Nineteen positions in question: a small helical binder on the face of a putative nuclease

The surface the binder covers is a greasy strip with charged edges. Along one long stretch of helix, the target offers alanines and leucines flanked by arginines and lysines. Beside it, a strand and a loop add phenylalanine, leucine and proline, with aspartates nearby. This is part of a bacterial protein annotated as a putative pre-16S rRNA nuclease, and the binder is a 77-residue minibinder made of three helices. All structures and outcomes here come from computer prediction, not measurement, and real binding may turn out differently.

The target sequence: MRVLGIDYGSERIGLAVSDPDGVFALPAGHLERTHRAADLTALRDWASGREIERIVIGLPLHMDGRPGREAEAVLSFAEELRALTSLPIDTVDERWTSQQAERDLRTVQPKRSRKRARSAKGQLDAAAATLILRTWLERRNS

The starting binder: DEDEEDEIEERLLKIFGEMYLQYKRALKKKKFSKRQRRRLAENMKEILEFFAEVLEDNEVFQELAKEWEEFIEELAQ

Predicted starting complex, target first:
């Protein structure tokens, strides 16, 4: 089962895809956002060209669990995408994953050694989508 | 600018750290077939290369990457 993971950002949409068995997640780049209808069409075309059978989208809830403006925009976009593609769409709550990693990373050395980052915003979006998809796959298989 | 670049690097490191924890858990809990182990090792190599493009000189990433590589080698056995 090929699954598309999406990080729905303000300027870009991060993409990730599972292997055909739906076990592993790989980064798949990003799309630049333009306007809603074009964004939806681009995702439909991307998904149909790769035999996607399910879409998973990250849900950026506030830490207290309340949906803010961003989460509501994600849910609205997801519903339109479901209608356009006829694909099942699931959401992933991003809060729990971030809290666990943040706690564990606090015991690791400071992140000081760096070189000038190349324009890596698209890589960040794809990385976020990969984590979203990986999280969904982990919960489905547990 | 440098502040934005620092933030992007920090966020990428956080994401890799979360993936590291998820793969570590999966490798301890789940038994994989020989075919699945090969594919998982290939996937993990691709993930490492993807993050290394930005994070290769980051000391925290280097420490996590060493363990990540050990996981890959264990899967290849």
């Amino acid at each position: 089962m090929r699954v598309l993971g999406i990080d729905y950002g303000s300027e870009r949409i991060g993409l990730a895809v599972s292997d055909p068995d739906g076990v592993f997640a790989l980064p798949a780049g990003h799309l630049e956002r333009t306007h809603r209808a074009a964004d939806l069409t681009a995702l439909r075309d991307w998904a149909s060209g790769r035999e996607i059978e399910r879409i998973v989208i990250g849900l950026p809830l506030h830490m207290d669990g309340r949906p803010g403006r961003e989460a509501e925009a994600v849910l609205s976009f997801a519903e339109e995408l479901r209608a356009l593609t006829s694909l099942p769409i699931d959401t992933v709550d991003e809060r729990w994953t971030s809290q666990q990693a943040e706690r564990d990373l606090r015991t690791v050395q400071p992140k000081r050694s760096r070189k000038r980052a190349r324009s890596a915003k698209g890589q960040l979006d794809a990385a976020a989508a990969t984590l979203i998809l990986r999280t969904w796959l982990e919960r489905r298989n547990s | 600018d440098e502040d934005e670049e620092d933030e992007i690097e920090e966020r990428l490191l956080k994401i890799f750290g979360e993936m590291y924890l998820q793969y570590k858990r999966a490798l301890k809990k789940k038994k994989f077939s020989k075919r699945q182990r090969r594919r998982l090792a290939e996937n993990m190599k691709e993930i490492l290369e993807f993050f290394a493009e930005v994070l290769e000189d980051n000391e925290v990433f280097q420490e996590l990457a060493k363990e990540w590589e050990e996981f890959i080698e264990e899967l290849a056995q």

In the starting model, helix 1 of the binder runs along the target's helical strip. Binder residues Ile8, Leu12 and Ile15 meet target residues such as Ala120, Leu124 and Leu131. Helix 2 reaches target residues Phe24, Leu26 and Pro27, while helix 3 makes little contact. At each step, mutations are made in the best design so far, called the parent. A variant replaces the parent only if it is predicted to be better.

What happens when the binder takes R35H and N58K together? Arg35, on helix 2, forms a salt bridge with the target's Asp21. Asn58, in the loop after that helix, has no steady partner.

The pair underperforms the parent in silico by a wide margin, so the starting design remains the parent. Neither new residue finds a steady contact, and the whole binder shifts. Arg39 loses its salt bridge to target Asp19, and Asn43 its hydrogen bond to the backbone of Ala25. Losing the Arg35 charge may contribute, but the two mutations cannot be separated here.

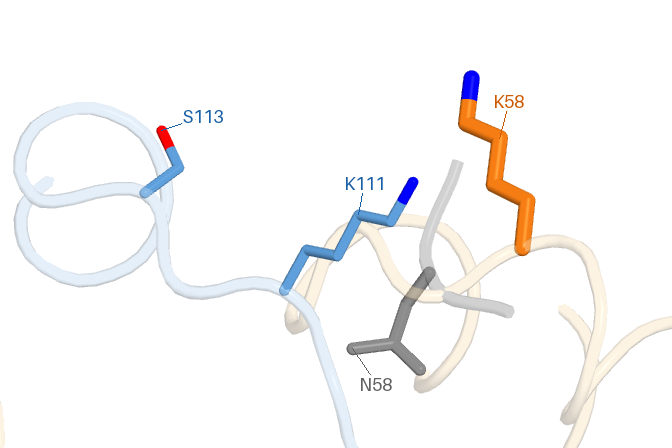
N58K in close-up, with the old side chain in gray, the new one in orange, and target residues Lys111 and Ser113 in blue. Here and below, any dashes link polar atoms that lie close in one sampled model; the text follows the consensus of the predictions, so the two can differ.

Does M19L help or hurt? Met19 sits in the middle of helix 1, against target residues Thr130 and Leu131.

M19L is a better predicted binder and becomes the new parent. Leu19 keeps both contacts and adds Arg134, while Ile47 of the binder now reaches target Leu26. Some contacts elsewhere disappear, including Glu4 with Lys121. A compact hydrophobic side chain probably suits this largely nonpolar spot.

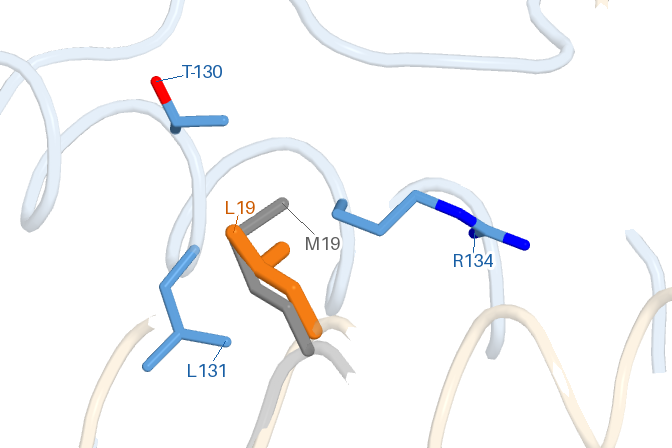
M19L in close-up, with target residues Thr130, Leu131 and Arg134.

Can the binder do without the charge at position 35? The mutation is R35I, and in this parent Arg35 makes only a marginal contact with the target's Asp21.

Predicted affinity stays about level, and the parent is kept. Ile35 has no steady contact with the target. Because the arginine was contributing so little in this model, removing its charge may simply cost little.

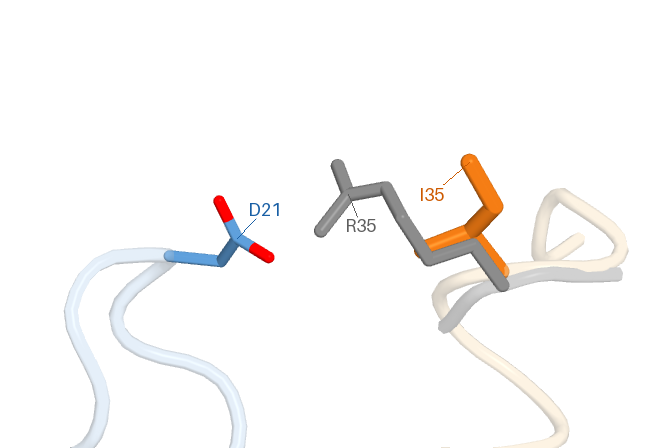
R35I in close-up, with target residue Asp21.

What does E53Q do? Glu53, near the end of helix 2, hydrogen-bonds to the target's Gln123.

The predicted effect is close to neutral, and the parent stands. Gln53 keeps the hydrogen bond, and binder Lys14 gains a salt bridge with target Glu102. The likely reason is that both side chains are polar and of similar size, so one can stand in for the other.

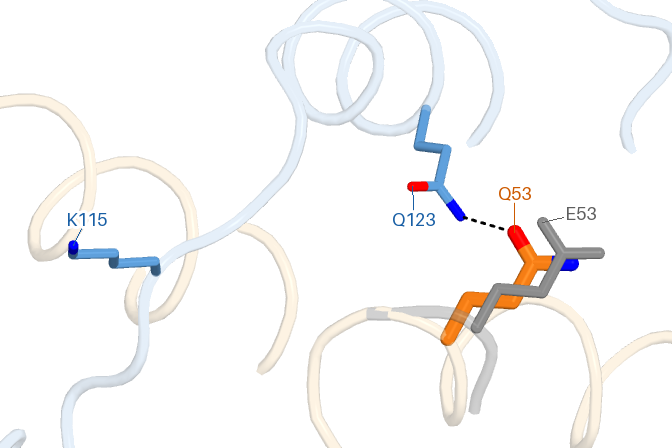
E53Q in close-up, with target residues Lys115 and Gln123.

How does the binder respond to E10V? Glu10 lies on helix 1 and rests against the target's Pro110.

In silico, the variant performs much like the parent, which is carried on. Val10 has only a slight contact with Pro110, while binder Leu21 picks up one with target Gln100. Glu10 had no charged partner in the model, which may be why its charge is not missed.

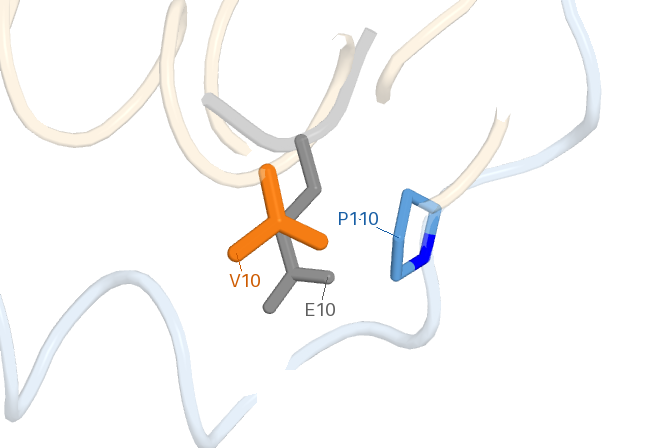
E10V in close-up, with target residue Pro110.

What if two hydrophobic residues change at once, through I8K and F51W? Ile8, on helix 1, touches target residues Ala120, Lys121 and Leu124. Phe51, on helix 2, touches Ala127.

Predicted affinity falls sharply, and the parent is unchanged. The model no longer settles on a trustworthy way for the two proteins to fit together, so no new contacts can be read. A positive charge placed near Lys121 is a plausible problem, but the tryptophan's share is unknown.

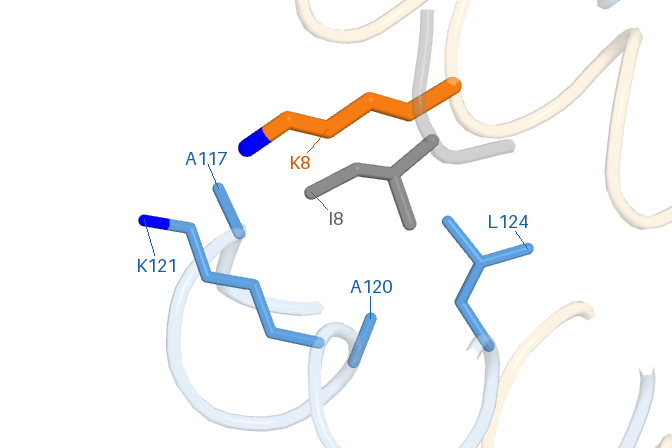
I8K in close-up, the variant laid onto the earlier design's pose, with target residues Ala117, Ala120, Lys121 and Leu124.

Is Q22L a good exchange? Gln22, toward the end of helix 1, lies against target residues Arg134 and Glu138 and hydrogen-bonds to Thr135.

It is a poorer predicted binder, so the parent stays. Leu22 still touches Arg134 and Glu138, but the bond to Thr135 is gone. Leucine cannot form that bond with its side chain, and it gains no new contact at this site to make up for it.

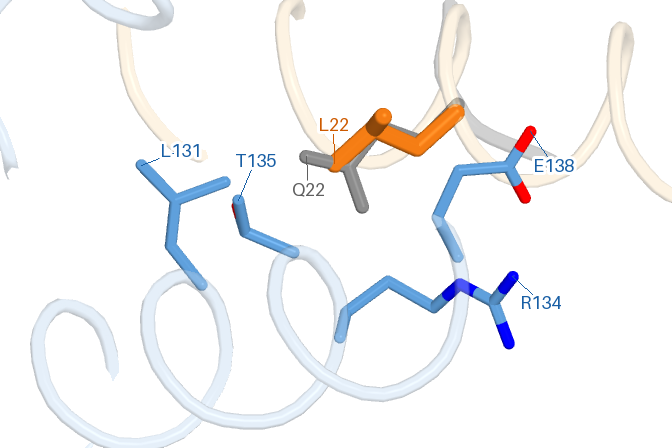
Q22L in close-up, with target residues Leu131, Arg134, Thr135 and Glu138.

Would a ring that also carries a polar group do better at the same place? The mutation is Q22Y, starting from the same glutamine and the same three target contacts.

This variant, too, is predicted to bind worse, and the parent is retained. Tyr22 keeps Arg134 and Glu138, and trades the bond to Thr135 for one to the backbone of target Val23. Elsewhere, Glu18 loses Thr97 and Asn43 loses Phe24. The contacts do not clearly explain why the trade is unfavorable.

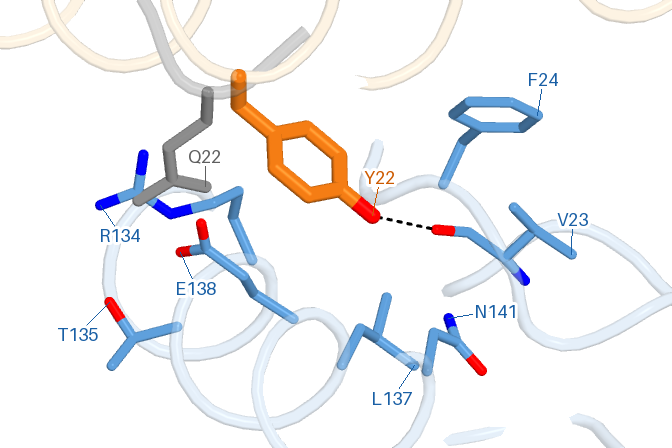
Q22Y in close-up, with target residues Val23, Phe24, Arg134, Thr135, Leu137, Glu138 and Asn141.

What does D57Q change? Asp57 is in the loop between helices 2 and 3 and has no steady contact with the target.

Very little: predicted affinity is about the same, and the parent remains. Gln57 has no steady contact either. Leu40 and Met44 of the binder gain contacts with target Val23 and Phe24, without a visible benefit in the prediction.

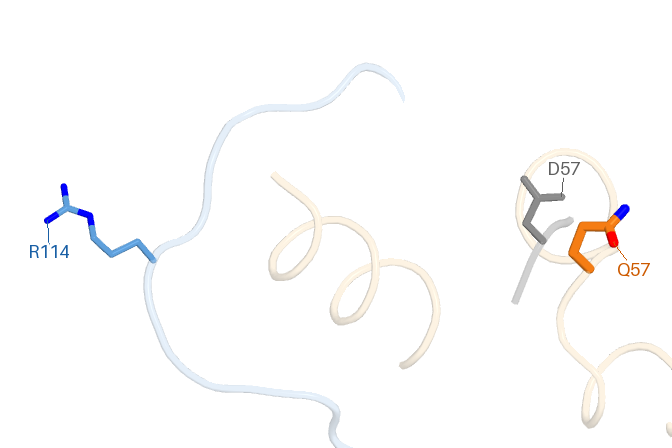
D57Q in close-up, with target residue Arg114.

Can position 53 hold something much bulkier? The mutation is E53Y, replacing the glutamate that hydrogen-bonds to the target's Gln123.

The prediction puts it level with the parent, which is kept. Tyr53 lies against Gln123 but does not keep the hydrogen bond. The ring's larger contact area may offset that loss.

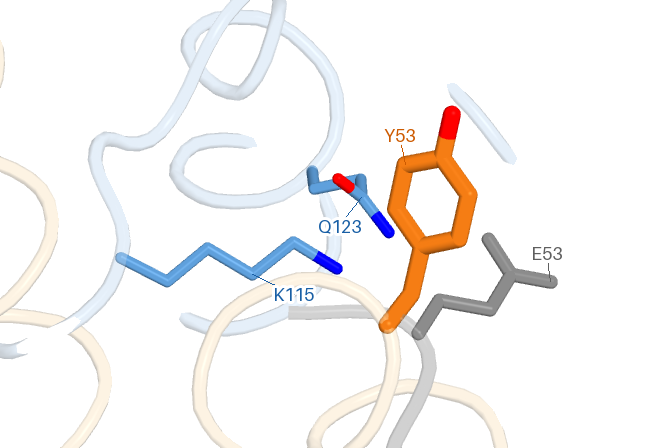
E53Y in close-up, with target residues Lys115 and Gln123.

Does more hydrophobic bulk pay off next door, with V54F? Val54, on helix 2, touches the target's Ala120.

No clear change is predicted, and the parent carries on. Phe54 reaches Arg116 and Ala117 as well as Ala120. Yet Ile8 loses its own contact with Ala120, and Glu18 loses Thr97, so gains and losses may roughly cancel.

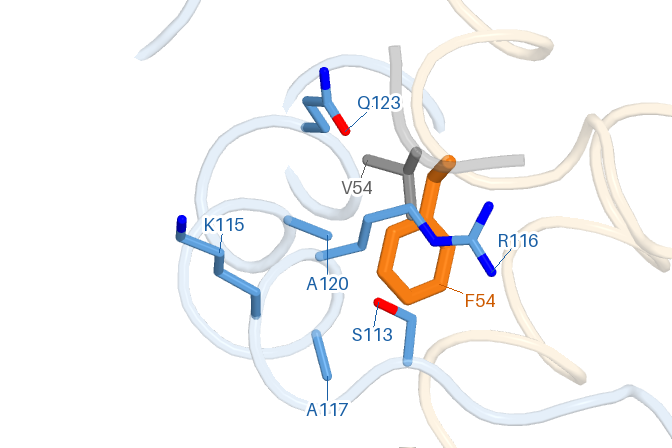
V54F in close-up, with target residues Ser113, Lys115, Arg116, Ala117, Ala120 and Gln123.

And a larger ring at position 22? The mutation is Q22W, again replacing the glutamine that meets Arg134 and Glu138 and bonds to Thr135.

Q22W outperforms the parent in silico and takes its place. Trp22 gives up the bond to Thr135 but spans Phe24, Ala25, Arg134, Leu137 and Glu138. Binder Ala26 and Phe32 also meet Phe24, and Glu18 forms a salt bridge with Arg134. The broad, mostly nonpolar ring system probably gains by bridging both sides of this site.

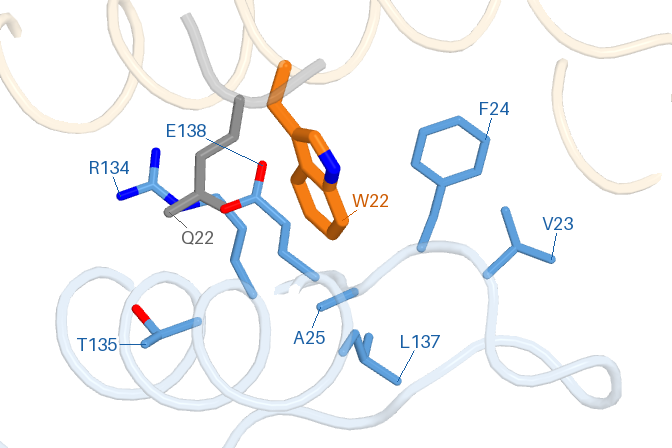
Q22W in close-up, with target residues Val23, Phe24, Ala25, Arg134, Thr135, Leu137 and Glu138.

How much does the charge at position 18 matter? The mutation is E18Q. Glu18, on helix 1, touches target Leu131 and Arg134 and forms a salt bridge with Arg134.

The predicted effect is strongly negative, and the parent is kept. Gln18 retains only Leu131. Trp22 loses Ala25, and Tyr23 loses its hydrogen bond to that residue's backbone. Glutamine is nearly the same size but uncharged, so the lost salt bridge is the likeliest cause.

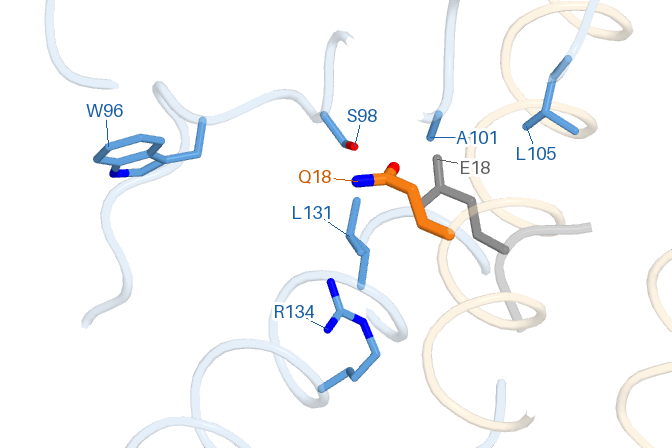
E18Q in close-up, with target residues Trp96, Ser98, Ala101, Leu105, Leu131 and Arg134.

What follows from N43Y? Asn43, on helix 2, lies against the target's Leu26.

The variant is a much poorer predicted binder, and the parent stays in place. Tyr43 does touch more of the target, reaching Asp19 and Pro20 as well as Leu26. But binder Phe32 loses Phe24, Gln36 loses its hydrogen bond to Asp21, and Arg39 loses Pro20. The larger side chain may be crowding out its neighbors.

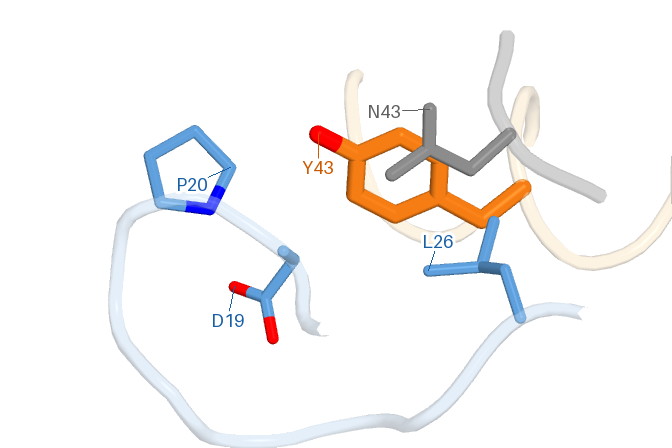
N43Y in close-up, with target residues Asp19, Pro20 and Leu26.

Does V60N matter, at the start of helix 3? Val60 has no steady contact with the target in this parent.

Predicted affinity hardly moves, and the parent is unchanged. Asn60 makes only faint contact with Arg106 and Val108. A residue at the margin of the interface probably has little influence either way.

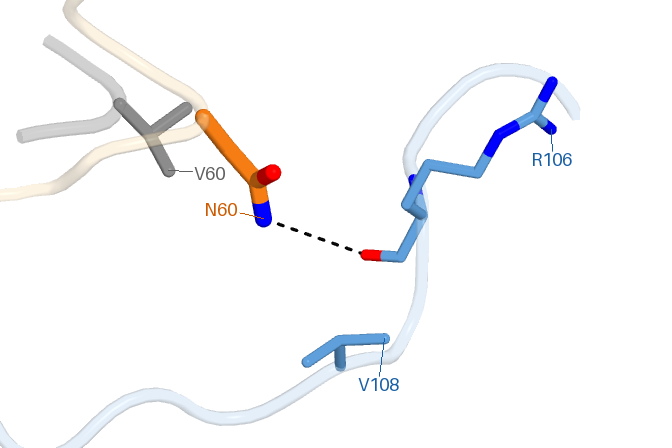
V60N in close-up, with target residues Arg106 and Val108.

Can a smaller aromatic ring replace the tryptophan? The mutation is W22H, and Trp22 currently touches Phe24, Ala25, Arg134, Leu137 and Glu138.

W22H is predicted to bind worse, so Trp22 stays in the parent. His22 keeps Arg134 and Glu138 and hydrogen-bonds to Glu138, but loses the other three. Ala26 and Phe32 lose Phe24, and Glu18 loses its salt bridge with Arg134. The smaller, more polar ring probably cannot replace the lost nonpolar contact.

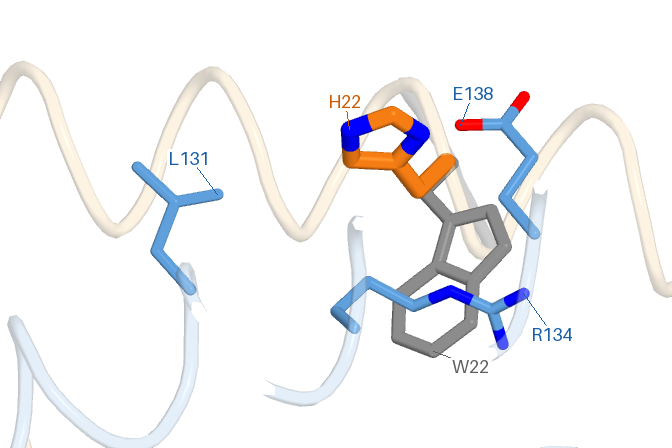
W22H in close-up, the old binder laid onto the new pose, with target residues Leu131, Arg134 and Glu138.

What if helix 1 loses a charge in one place and gains one in another, through E9V and L21E? Glu9 makes only slight contact with target Lys111, and Leu21 has no steady contact.

Together they are predicted to bind better, and the double mutant becomes the parent. Val9 lies against Gln109 and Ser113, while Glu21 forms a salt bridge with Arg103. Glu5 also gains one with Arg118, though Ile8 loses Ala120 and Leu124. A negative charge facing an arginine is a sensible gain, but the credit cannot be divided between the two mutations.

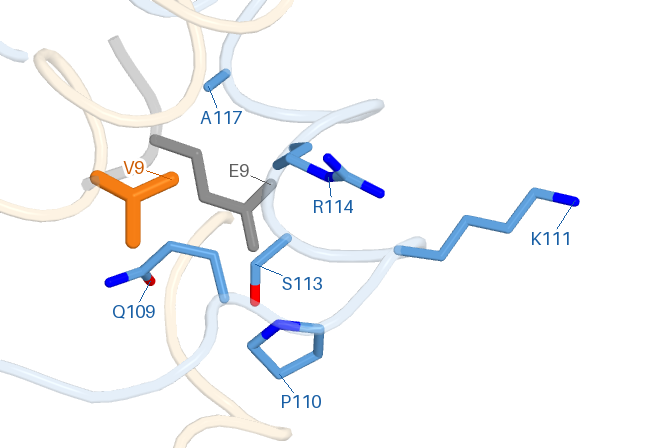
E9V in close-up, with target residues Gln109, Pro110, Lys111, Ser113, Arg114 and Ala117.

How does the parent take L13I and F50W? Leu13, on helix 1, touches the target's Leu105. Phe50, on helix 2, touches Pro27, Gln123 and Ala126.

The pair underperforms by a large margin in silico, and the parent is retained. Ile13 hardly reaches Leu105. Trp50 keeps all three of its contacts, and its backbone hydrogen-bonds to Gln123. Asp6 loses its salt bridge with Arg114. The weaker contact at Leu105 may matter, but which mutation does the harm is unresolved.

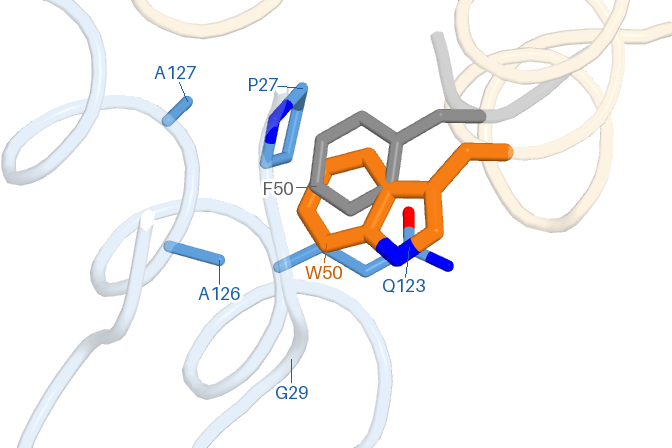
F50W in close-up, with target residues Pro27, Gly29, Gln123, Ala126 and Ala127.

Is there room for a ring at position 40? The mutation is L40F, and Leu40, on helix 2, lies against the target's Phe24.

Predicted affinity falls, and the parent is kept. Phe40 touches both Val23 and Phe24, and Arg39 gains a salt bridge with Asp21. Against that, Glu5 loses its salt bridge with Arg118. The bulkier ring may disturb the fit, though the local contacts alone do not show it.

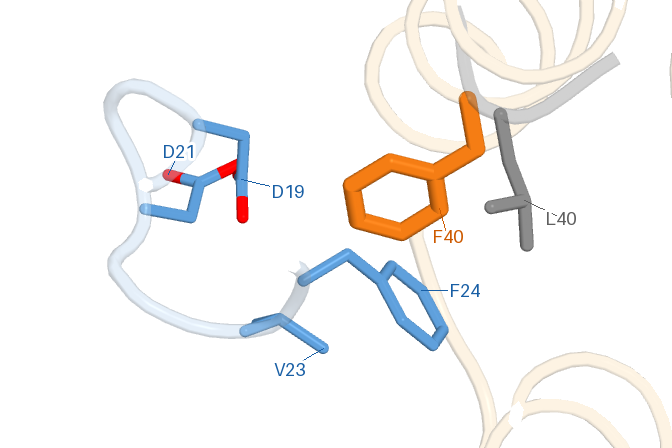
L40F in close-up, with target residues Asp19, Asp21, Val23 and Phe24.

The best design overall is therefore the one carrying M19L, Q22W, E9V and L21E, and it is predicted to be far better than the starting binder.

The final sequence: DEDEEDEIVERLLKIFGELYEWYKRALKKKKFSKRQRRRLAENMKEILEFFAEVLEDNEVFQELAKEWEEFIEELAQ

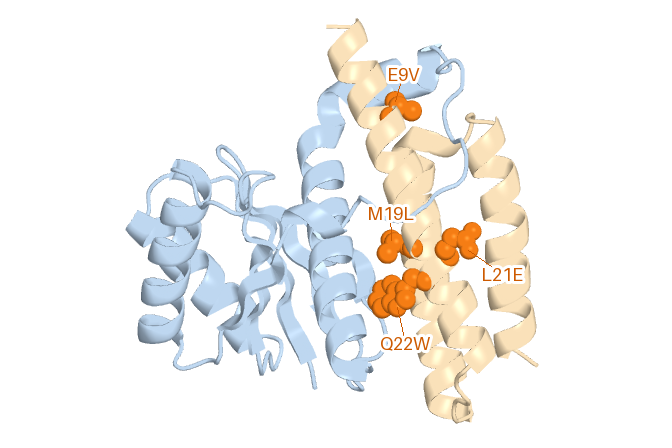
The whole final complex, with the target in pale blue, the binder in pale orange, and the side chains that differ from the start as orange spheres.

What, then, does this target want from a binder? The predictions favor a first helix that is hydrophobic where it meets the target's helical strip and negatively charged where it meets arginines. Position 19 favors leucine over methionine beside Thr130 and Leu131. Position 18 favors glutamate, whose charge pairs with Arg134. Position 22 favors tryptophan, which reaches from Arg134 and Glu138 across to Phe24. Leucine and tyrosine fall below the original glutamine there, and histidine falls below tryptophan, so neither greasiness nor an aromatic ring is enough by itself. Valine at 9 with glutamate at 21 is favored as a pair, with the separate shares unknown.

On the second helix, extra bulk facing Phe24 and Leu26 is best avoided: asparagine at 43 and leucine at 40 are preferred to the rings tried there. Caution also suits Ile8, Leu13, Phe50 and Phe51, which touch the target and were changed only in pairs that fared much worse. Positions 10, 53, 54, 57 and 60 tolerate the substitutions tried. So does 35 with isoleucine, although histidine there, combined with lysine at 58, goes with a large predicted loss. The broader lesson is that a new contact is not a gain in itself. Several variants touch more of the target and are still predicted to do no better, or to do worse, when neighboring contacts are lost.